# Side-chain choices in a minibinder against a heptose bisphosphate phosphatase

The target was D-glycero-beta-D-manno-heptose-1,7-bisphosphate 7-phosphatase from Pseudomonadota.

Target sequence: MKLIILDRDGVINQDRDDFVKSVDEWIPVEGSMDAVAFLTQAGYTVAVATNQSGIGRKYFTVQNLTEMHAKMHRLVRQAGGEINGIWFCPHTDADNCNCRKPKPGMIEDIIGRFNAQASETWLVGDSLRDLQAIDAVGGKPALVLTGKGKKTLSQHGHELPEHTQVFDTLLDFSQYIMQENAAPQAD

Starting binder sequence: MTVKEAAEELAELLQEELERRGINAEVTAENIAPIEVGSNWVEFLISFLFPGFEAEKAITFEAEIDPNN

Modelled complex:
């Protein structure tokens, strides 16, 4: 199973310092809806894995999040793509859970549910914790420079997982995937 | 029925099924949002609250839907 896992904030939608708390605050990164469509067209199953500590902090509710993700599904479908599943962690660091990235709990569950190979699975993120989560299961880390990505590269470039690939945007990542998946002309 | 009524009914059915299967997760109508609505169906996004993580799943609920509430 061809699987790509996406972080949400700073990758699919615009990041916010004070949390994305409602449908109106959830705004796609330019090109990200088309990017998901390209990944779908390349034959990938696309899943989302997002840390959402704003729920544990009581800044917004699961209902708020579900409504945002219904909007995300609608916009992705309008562009011709599909998100095949969404995982989120509502915890803060104080909760000491197993799902909050960089811990791989969500990633392991996604890989298992889609019956994918971890070594062939990408995770696209904008922060070090994203890259660490996929690296922990032997997958393929991709850093995008939207959201916190430039800060991640400047502050943590020396400690990125080995073989991390860097892209300006999710759209650029999707175009790389399309090129890698182009079938050779049959003889 | 209304989209809200459909969400409430789906939440009750899912909670009963989770309890029947011994699955430690919660679902309420507050965890349900419509993705798309037709005359005889609505597609809902449901957030299931598990210990340790949450996951969302789309489920199509078949019923005659009144778009006016």
């Amino acid at each position: 199973m061809k699987l790509i896992i996406l972080d949400r904030d700073g990758v699919i939608n615009q990041d916010r310092d004070d949390f994305v708390k409602s449908v109106d605050e959830w705004i796609p990164v330019e090109g990200s809806m088309d990017a998901v469509a390209f990944l779908t067209q390349a034959g990938y199953t696309v899943a989302v894995a997002t840390n959402q500590s704003g729920i544990g902090r009581k800044y917004f509710t699961v209902q708020n999040l579900t409504e945002m993700h219904a909007k995300m599904h609608r916009l992705v479908r309008q562009a011709g793509g599909e998100i095949n599943g969404i995982w989120f962690c509502p915890h803060t660091d104080a909760d000491n859970c197993n799902c909050r990235k960089p811990k791989p709990g969500m990633i392991e569950d996604i890989i298992g549910r889609f019956n994918a190979q971890a070594s062939e699975t990408w995770l696209v993120g904008d922060s070090l914790r994203d890259l660490q989560a996929i690296d922990a299961v032997g997958g393929k880390p991709a850093l995008v420079l939207t959201g916190k990505g430039k800060k991640t590269l400047s502050q943590h470039g020396h400690e990125l997982p080995e073989h991390t690939q860097v892209f300006d945007t999710l759209l650029d990542f999707s175009q790389y995937i399309m090129q890698e998946n182009a079938a050779p002309q049959a003889d | 029925m209304t989209v809200k009524e459909a969400a409430e009914e789906l939440a009750e059915l899912l909670q009963e099924e989770l309890e029947r299967r011994g699955i430690n997760a919660e679902v309420t109508a507050e965890n349900i949002a419509p993705i798309e609505v037709g005359s005889n169906w609505v597609e809902f996004l449901i957030s299931f609250l598990f210990p340790g993580f949450e996951a969302e799943k789309a489920i199509t609920f078949e019923a005659e839907i009144d778009p006016n509430n």

All structures and mutation effects described here came from computation, and none was measured in an experiment.

## The paired strand and the neighbouring helix

Trial 1 made E54V in the binder's third strand. E54 lay against target F88 and P90 and shared a backbone hydrogen bond with F88. The result was a large predicted gain, and this variant became the template, the design on which further mutations were made. Valine kept the bond and the packing with F88, while binder N31 and E56 gained hydrogen bonds to target Q63 and T66, respectively, and some packing lapsed. A compact, beta-branched residue probably suited both the strand and the aromatic surface beside it.

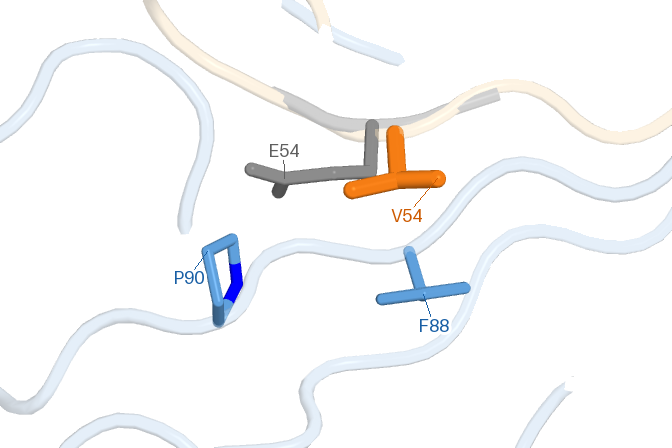
E54V beside target F88 and P90, with the old side chain in gray, the new one in orange and target residues in blue. Only one of the repeated predictions is pictured each time, with dashes for its possible hydrogen bonds; only those that persist from model to model count as bonds in the text.

Trial 2 introduced L45S in the second strand, where leucine rested on T66, H69, A70 and H73 of a target helix. Predicted binding hardly moved, and the template kept leucine. Serine reached only A70, and binder E56 traded its hydrogen bonds with target T66 and H69 for one with H73. That rearrangement may have offset the lost packing.

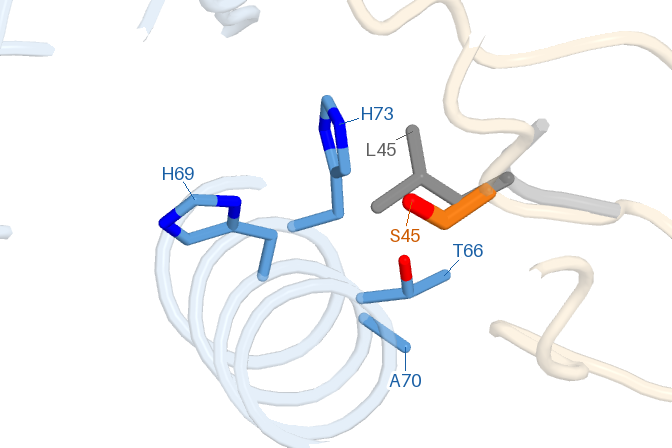
L45S with target T66, H69, A70 and H73.

In trial 3, A55I enlarged a third-strand residue that touched target W87. The mutation was predicted to boost binding and entered the template. Isoleucine reached target R113 as well as W87, and binder F53 picked up target M106. The branched side chain probably covered more nonpolar surface while favoring the strand conformation.

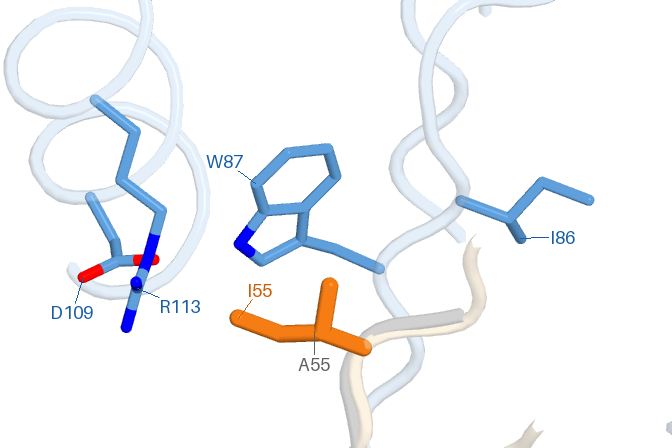
A55I with target I86, W87, D109 and R113.

## Polar contacts along the helix

Trial 4 combined N31D, S39E and E43D. Binder N31 touched target V62 and hydrogen-bonded to the Q63 backbone, S39 had no lasting partner on the target, and E43 formed a salt bridge with target R77. The set was predicted to be neutral and was not kept. Both aspartates preserved the earlier interactions, which may explain the tolerance. Binder E39 remained unengaged, and I35 added a contact with target R77.

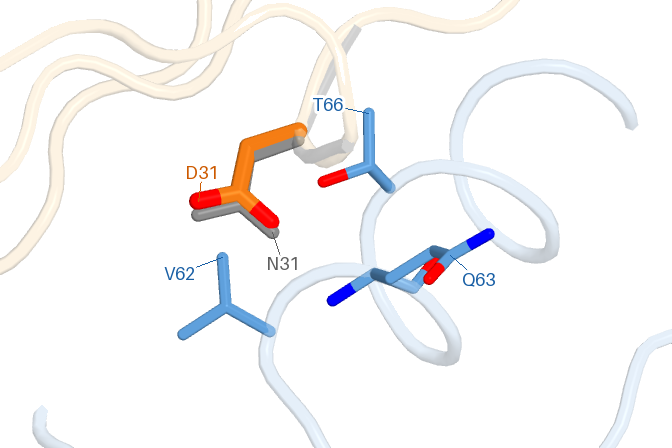
N31D with target V62, Q63 and T66.

Trial 5 brought together A33E, F53L and E56Q. Binder A33 sat against target T66 and E67, and F53 against target W87, C99, M106 and D109. E56 hydrogen-bonded to target T66 and H69, touched F88 and paired its backbone with that of I86. No predicted gain or loss emerged, so the template stood. Glutamine reproduced the glutamate's contacts, while leucine gave up D109. E33 reached target A70 but placed its negative charge near E67, so small opposing effects may have cancelled.

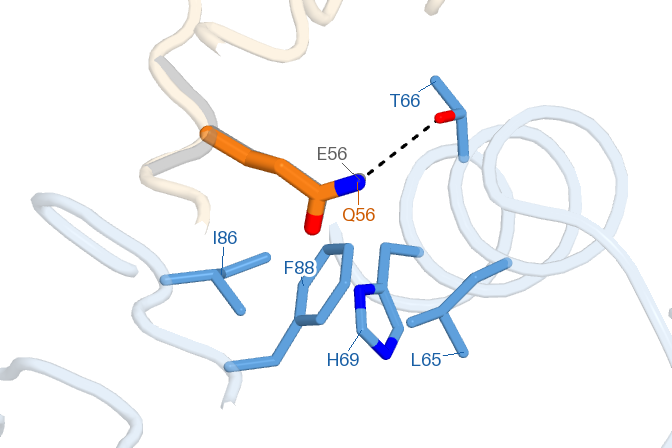
E56Q with target L65, T66, H69, I86 and F88.

Trial 6 tested L45Q, again replacing the leucine that faced target T66, H69, A70 and H73. This was predicted to diminish binding and was set aside. Glutamine hydrogen-bonded to H73 and retained the other contacts, but binder E56 lost its bond to T66. Since serine had been tolerated, the likely cost lay in burying a longer polar side chain, whose new bond may not have repaid the loss of surrounding water.

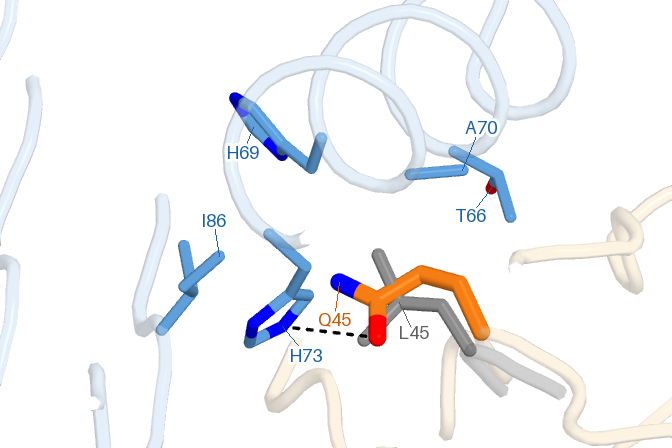
L45Q with target T66, H69, A70, H73 and I86.

## In and around the third strand

Trial 7 made G52H, I55W and E56Q. Binder G52 grazed target P90, H91 and C99, I55 lay on target W87 and R113, and E56 bonded to target T66, H69 and I86. Predicted binding stayed level, and none was adopted. H52 made a backbone hydrogen bond to H91, tryptophan kept isoleucine's partners, and glutamine kept its bonds while adding packing on I86. The extra bulk at position 55 found no new partner, perhaps one reason the set offered no advantage.

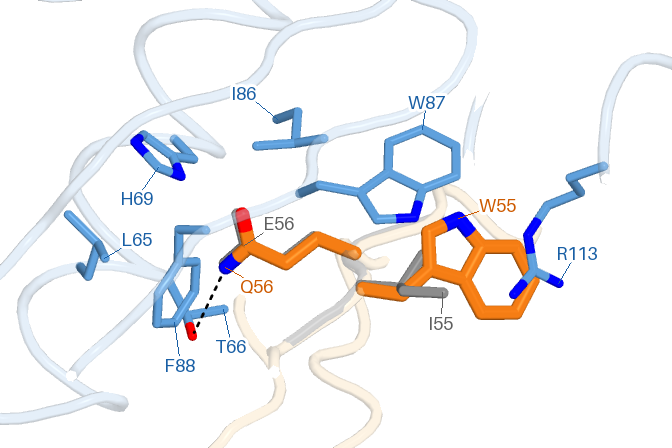
E56Q and I55W with target L65, T66, H69, I86, W87, F88 and R113.

In trial 8, K57Q replaced a lysine hydrogen-bonded to the backbone of target N84. The prediction was essentially unchanged, and lysine stayed. Glutamine bonded to the same backbone, suggesting that a positive charge was unnecessary there.

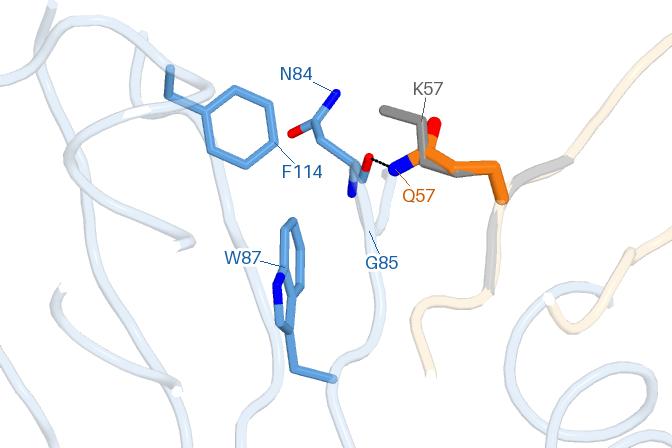
K57Q with target N84, G85, W87 and F114.

Trial 9 made L45R at the leucine covering target T66, H69, A70 and H73. A large predicted loss followed, and the mutation was dropped. The variant could not be placed reliably on the target, so no contacts could explain the result. A long, charged side chain plausibly fitted this spot even less well than glutamine had.

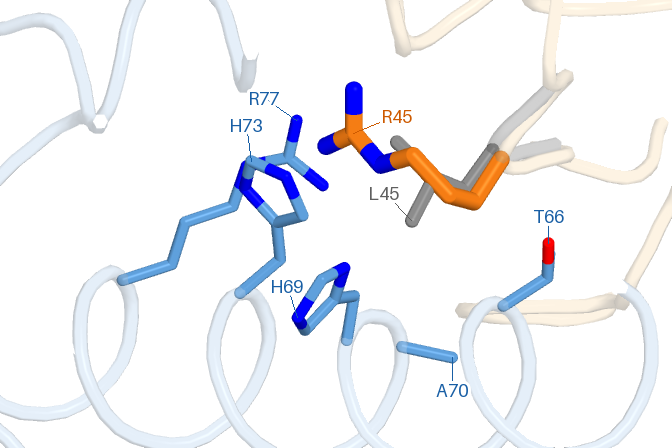
L45R with target T66, H69, A70, H73 and R77.

Trial 10 combined I32V, K57G and A58L. Binder I32 only brushed target T66, K57 bonded to the target N84 backbone, and A58 lightly touched target H73 and R77. Together the mutations were predicted to diminish binding, and the template was retained. L58 settled on H73 and binder E36 formed a salt bridge with R77, but V32 and G57 held no stable contact. Binder N31 also lost target V62 and Q63, and A33 lost T66. Glycine may have loosened the strand, although no single mutation could be blamed.

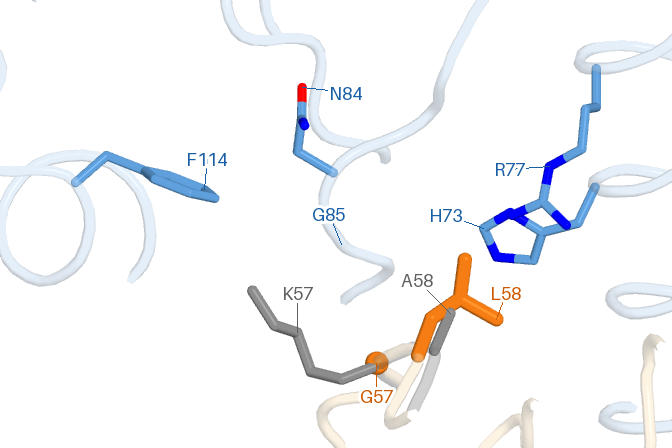
A58L and K57G with target H73, R77, N84, G85 and F114.

Trial 11 placed E62P farther along the binder's third strand, where glutamate had no persistent contact with the target. It made no appreciable difference to predicted binding and was not carried forward. Proline was equally uninvolved. It often disrupts strands, but this position was probably too remote for the interface to be affected.

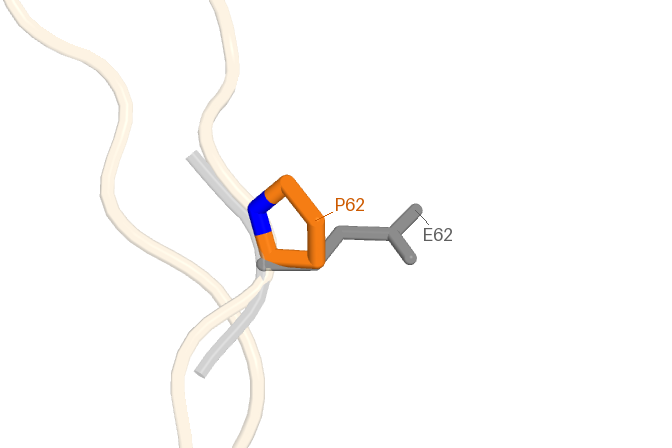
E62P, with no target residue near enough to be drawn.

In trial 12, V54L lengthened the valine that packed against target F88 and paired with its backbone. This was predicted to diminish binding sharply, so valine remained. Leucine kept those interactions and added target V62 and P90, yet binder N31 lost its bond to target Q63 and F53 lost target M106. Leucine, like the original glutamate, is longer than valine and lacks its beta branch. Shape therefore seemed to matter more than hydrophobicity alone, with local gains coming at the expense of the fit elsewhere.

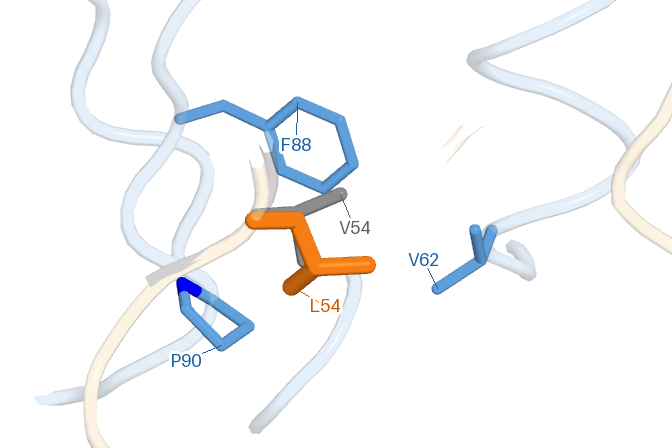
V54L with target V62, F88 and P90.

Trial 13 tried K57M at the lysine bonded to the target N84 backbone. Predicted binding held steady, as did the template. Methionine merely skimmed target N84 and G85, which suggested that the hydrogen bond itself contributed little.

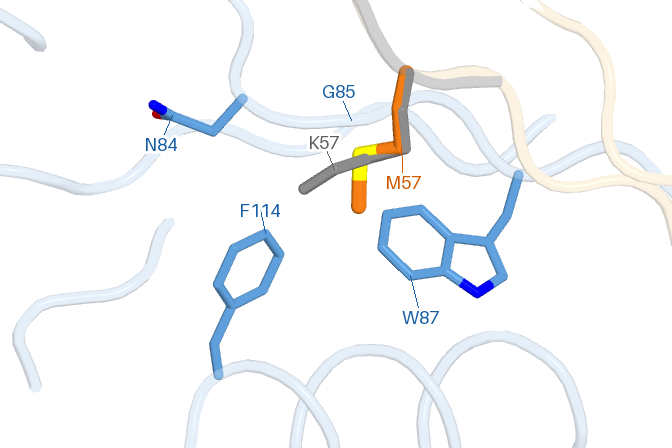
K57M with target N84, G85, W87 and F114.

## The loops and the second strand

Trial 14 introduced N31Y in a binder loop, where asparagine touched target V62 and bonded to the Q63 backbone. The predicted loss was large, and tyrosine was rejected. It found no stable partner, while binder A33 lost target T66 and E67, and I35 lost target A70. New contacts from binder E30 to Q63 and I32 to A70 did not compensate. The ring was probably too bulky for the site and shifted this segment against the helix.

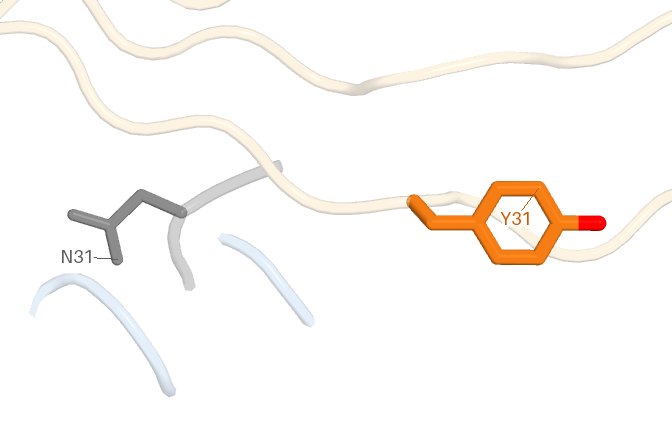
N31Y, with the old binder laid onto the new pose and no target residue near enough to be drawn.

Trial 15 changed the second strand with E43D, I46V and S47P. Binder E43 formed the salt bridge with target R77, I46 had no regular target contact, and S47 hydrogen-bonded to target T66. The combination was predicted to boost binding and became the template. Aspartate kept the bridge, valine stayed out of contact, and proline packed against target V62 and T66. Binder E30 and I35 gained backbone hydrogen bonds to target Q63 and R74, respectively, and I35 also reached R77. Proline's nonpolar ring may have seated the binder better on the helix, but its contribution was not isolated.

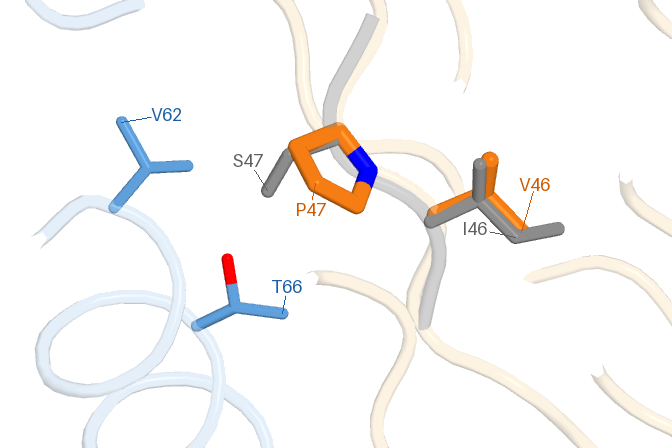
S47P and I46V with target V62 and T66.

In trial 16, F53N replaced the loop phenylalanine lying on target W87, C99, M106 and D109. The predicted effect was negligible, and phenylalanine was kept. Asparagine touched only C99 and M106, so the ring's broader coverage apparently added little.

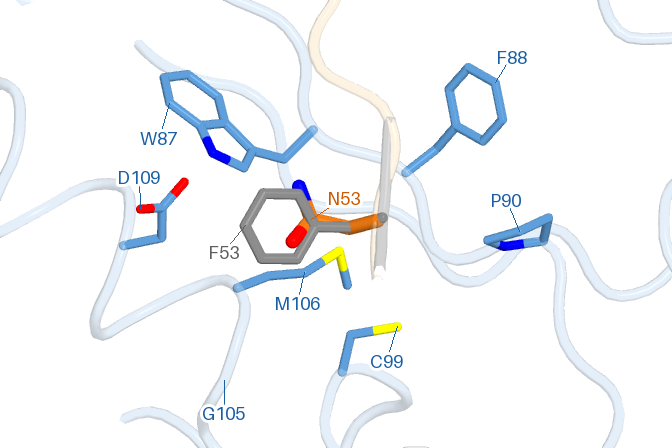
F53N with target W87, F88, P90, C99, G105, M106 and D109.

Trial 17 made N31D alone, at the asparagine contacting target V62 and the Q63 backbone. Predicted binding was about the same, leaving the template unaltered. Aspartate stayed against V62 but lost the hydrogen bond. Taken with the tyrosine result, this suggested that small size mattered more here than that bond or a neutral charge.

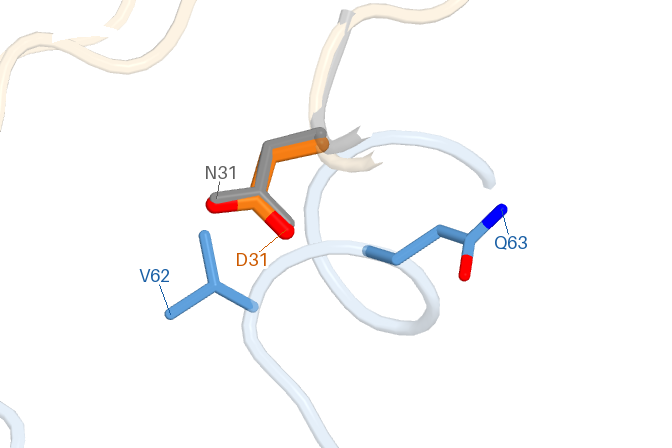
N31D with target V62 and Q63.

## The interface as a whole

The best design was the template from trial 15, carrying E43D, I46V, S47P, E54V and A55I. It showed a large predicted gain over the start, and its interface was modelled with confidence.

Final binder sequence: MTVKEAAEELAELLQEELERRGINAEVTAENIAPIEVGSNWVDFLVPFLFPGFVIEKAITFEAEIDPNN

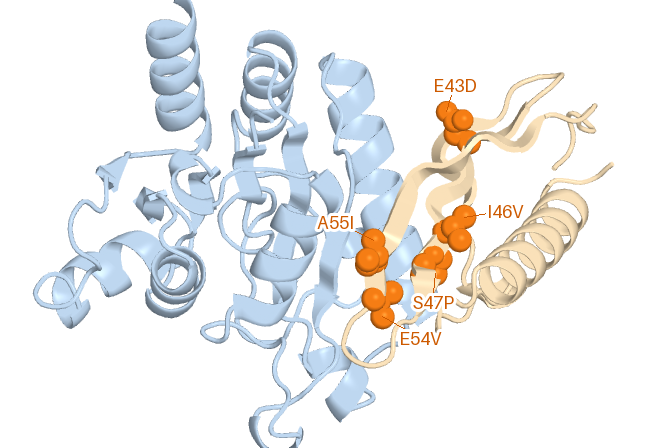
The whole final complex, with the target in pale blue, the binder in pale orange and side chains that differ from the start as orange spheres.

The predictions favored a binder strand whose backbone paired with target I86 and F88. Along it, they preferred compact, beta-branched valine at position 54 and isoleucine at 55, against target W87 and R113. Glutamate or glutamine at binder position 56 supplied hydrogen bonds to target T66 and H69.

Against the target helix, the favored design had a small polar residue at binder position 31, packing from A33 and I35, and leucine at 45, where serine was also tolerated. It included proline at 47 and an acidic residue at 43 facing target R77, though these were tested only in groups. Binder positions 53, 57 and 62 accepted the single substitutions tried.

The predictions argued against glutamate or leucine at binder position 54, long polar or charged side chains at 45, a bulky aromatic at 31, and the combination of I32V, K57G and A58L.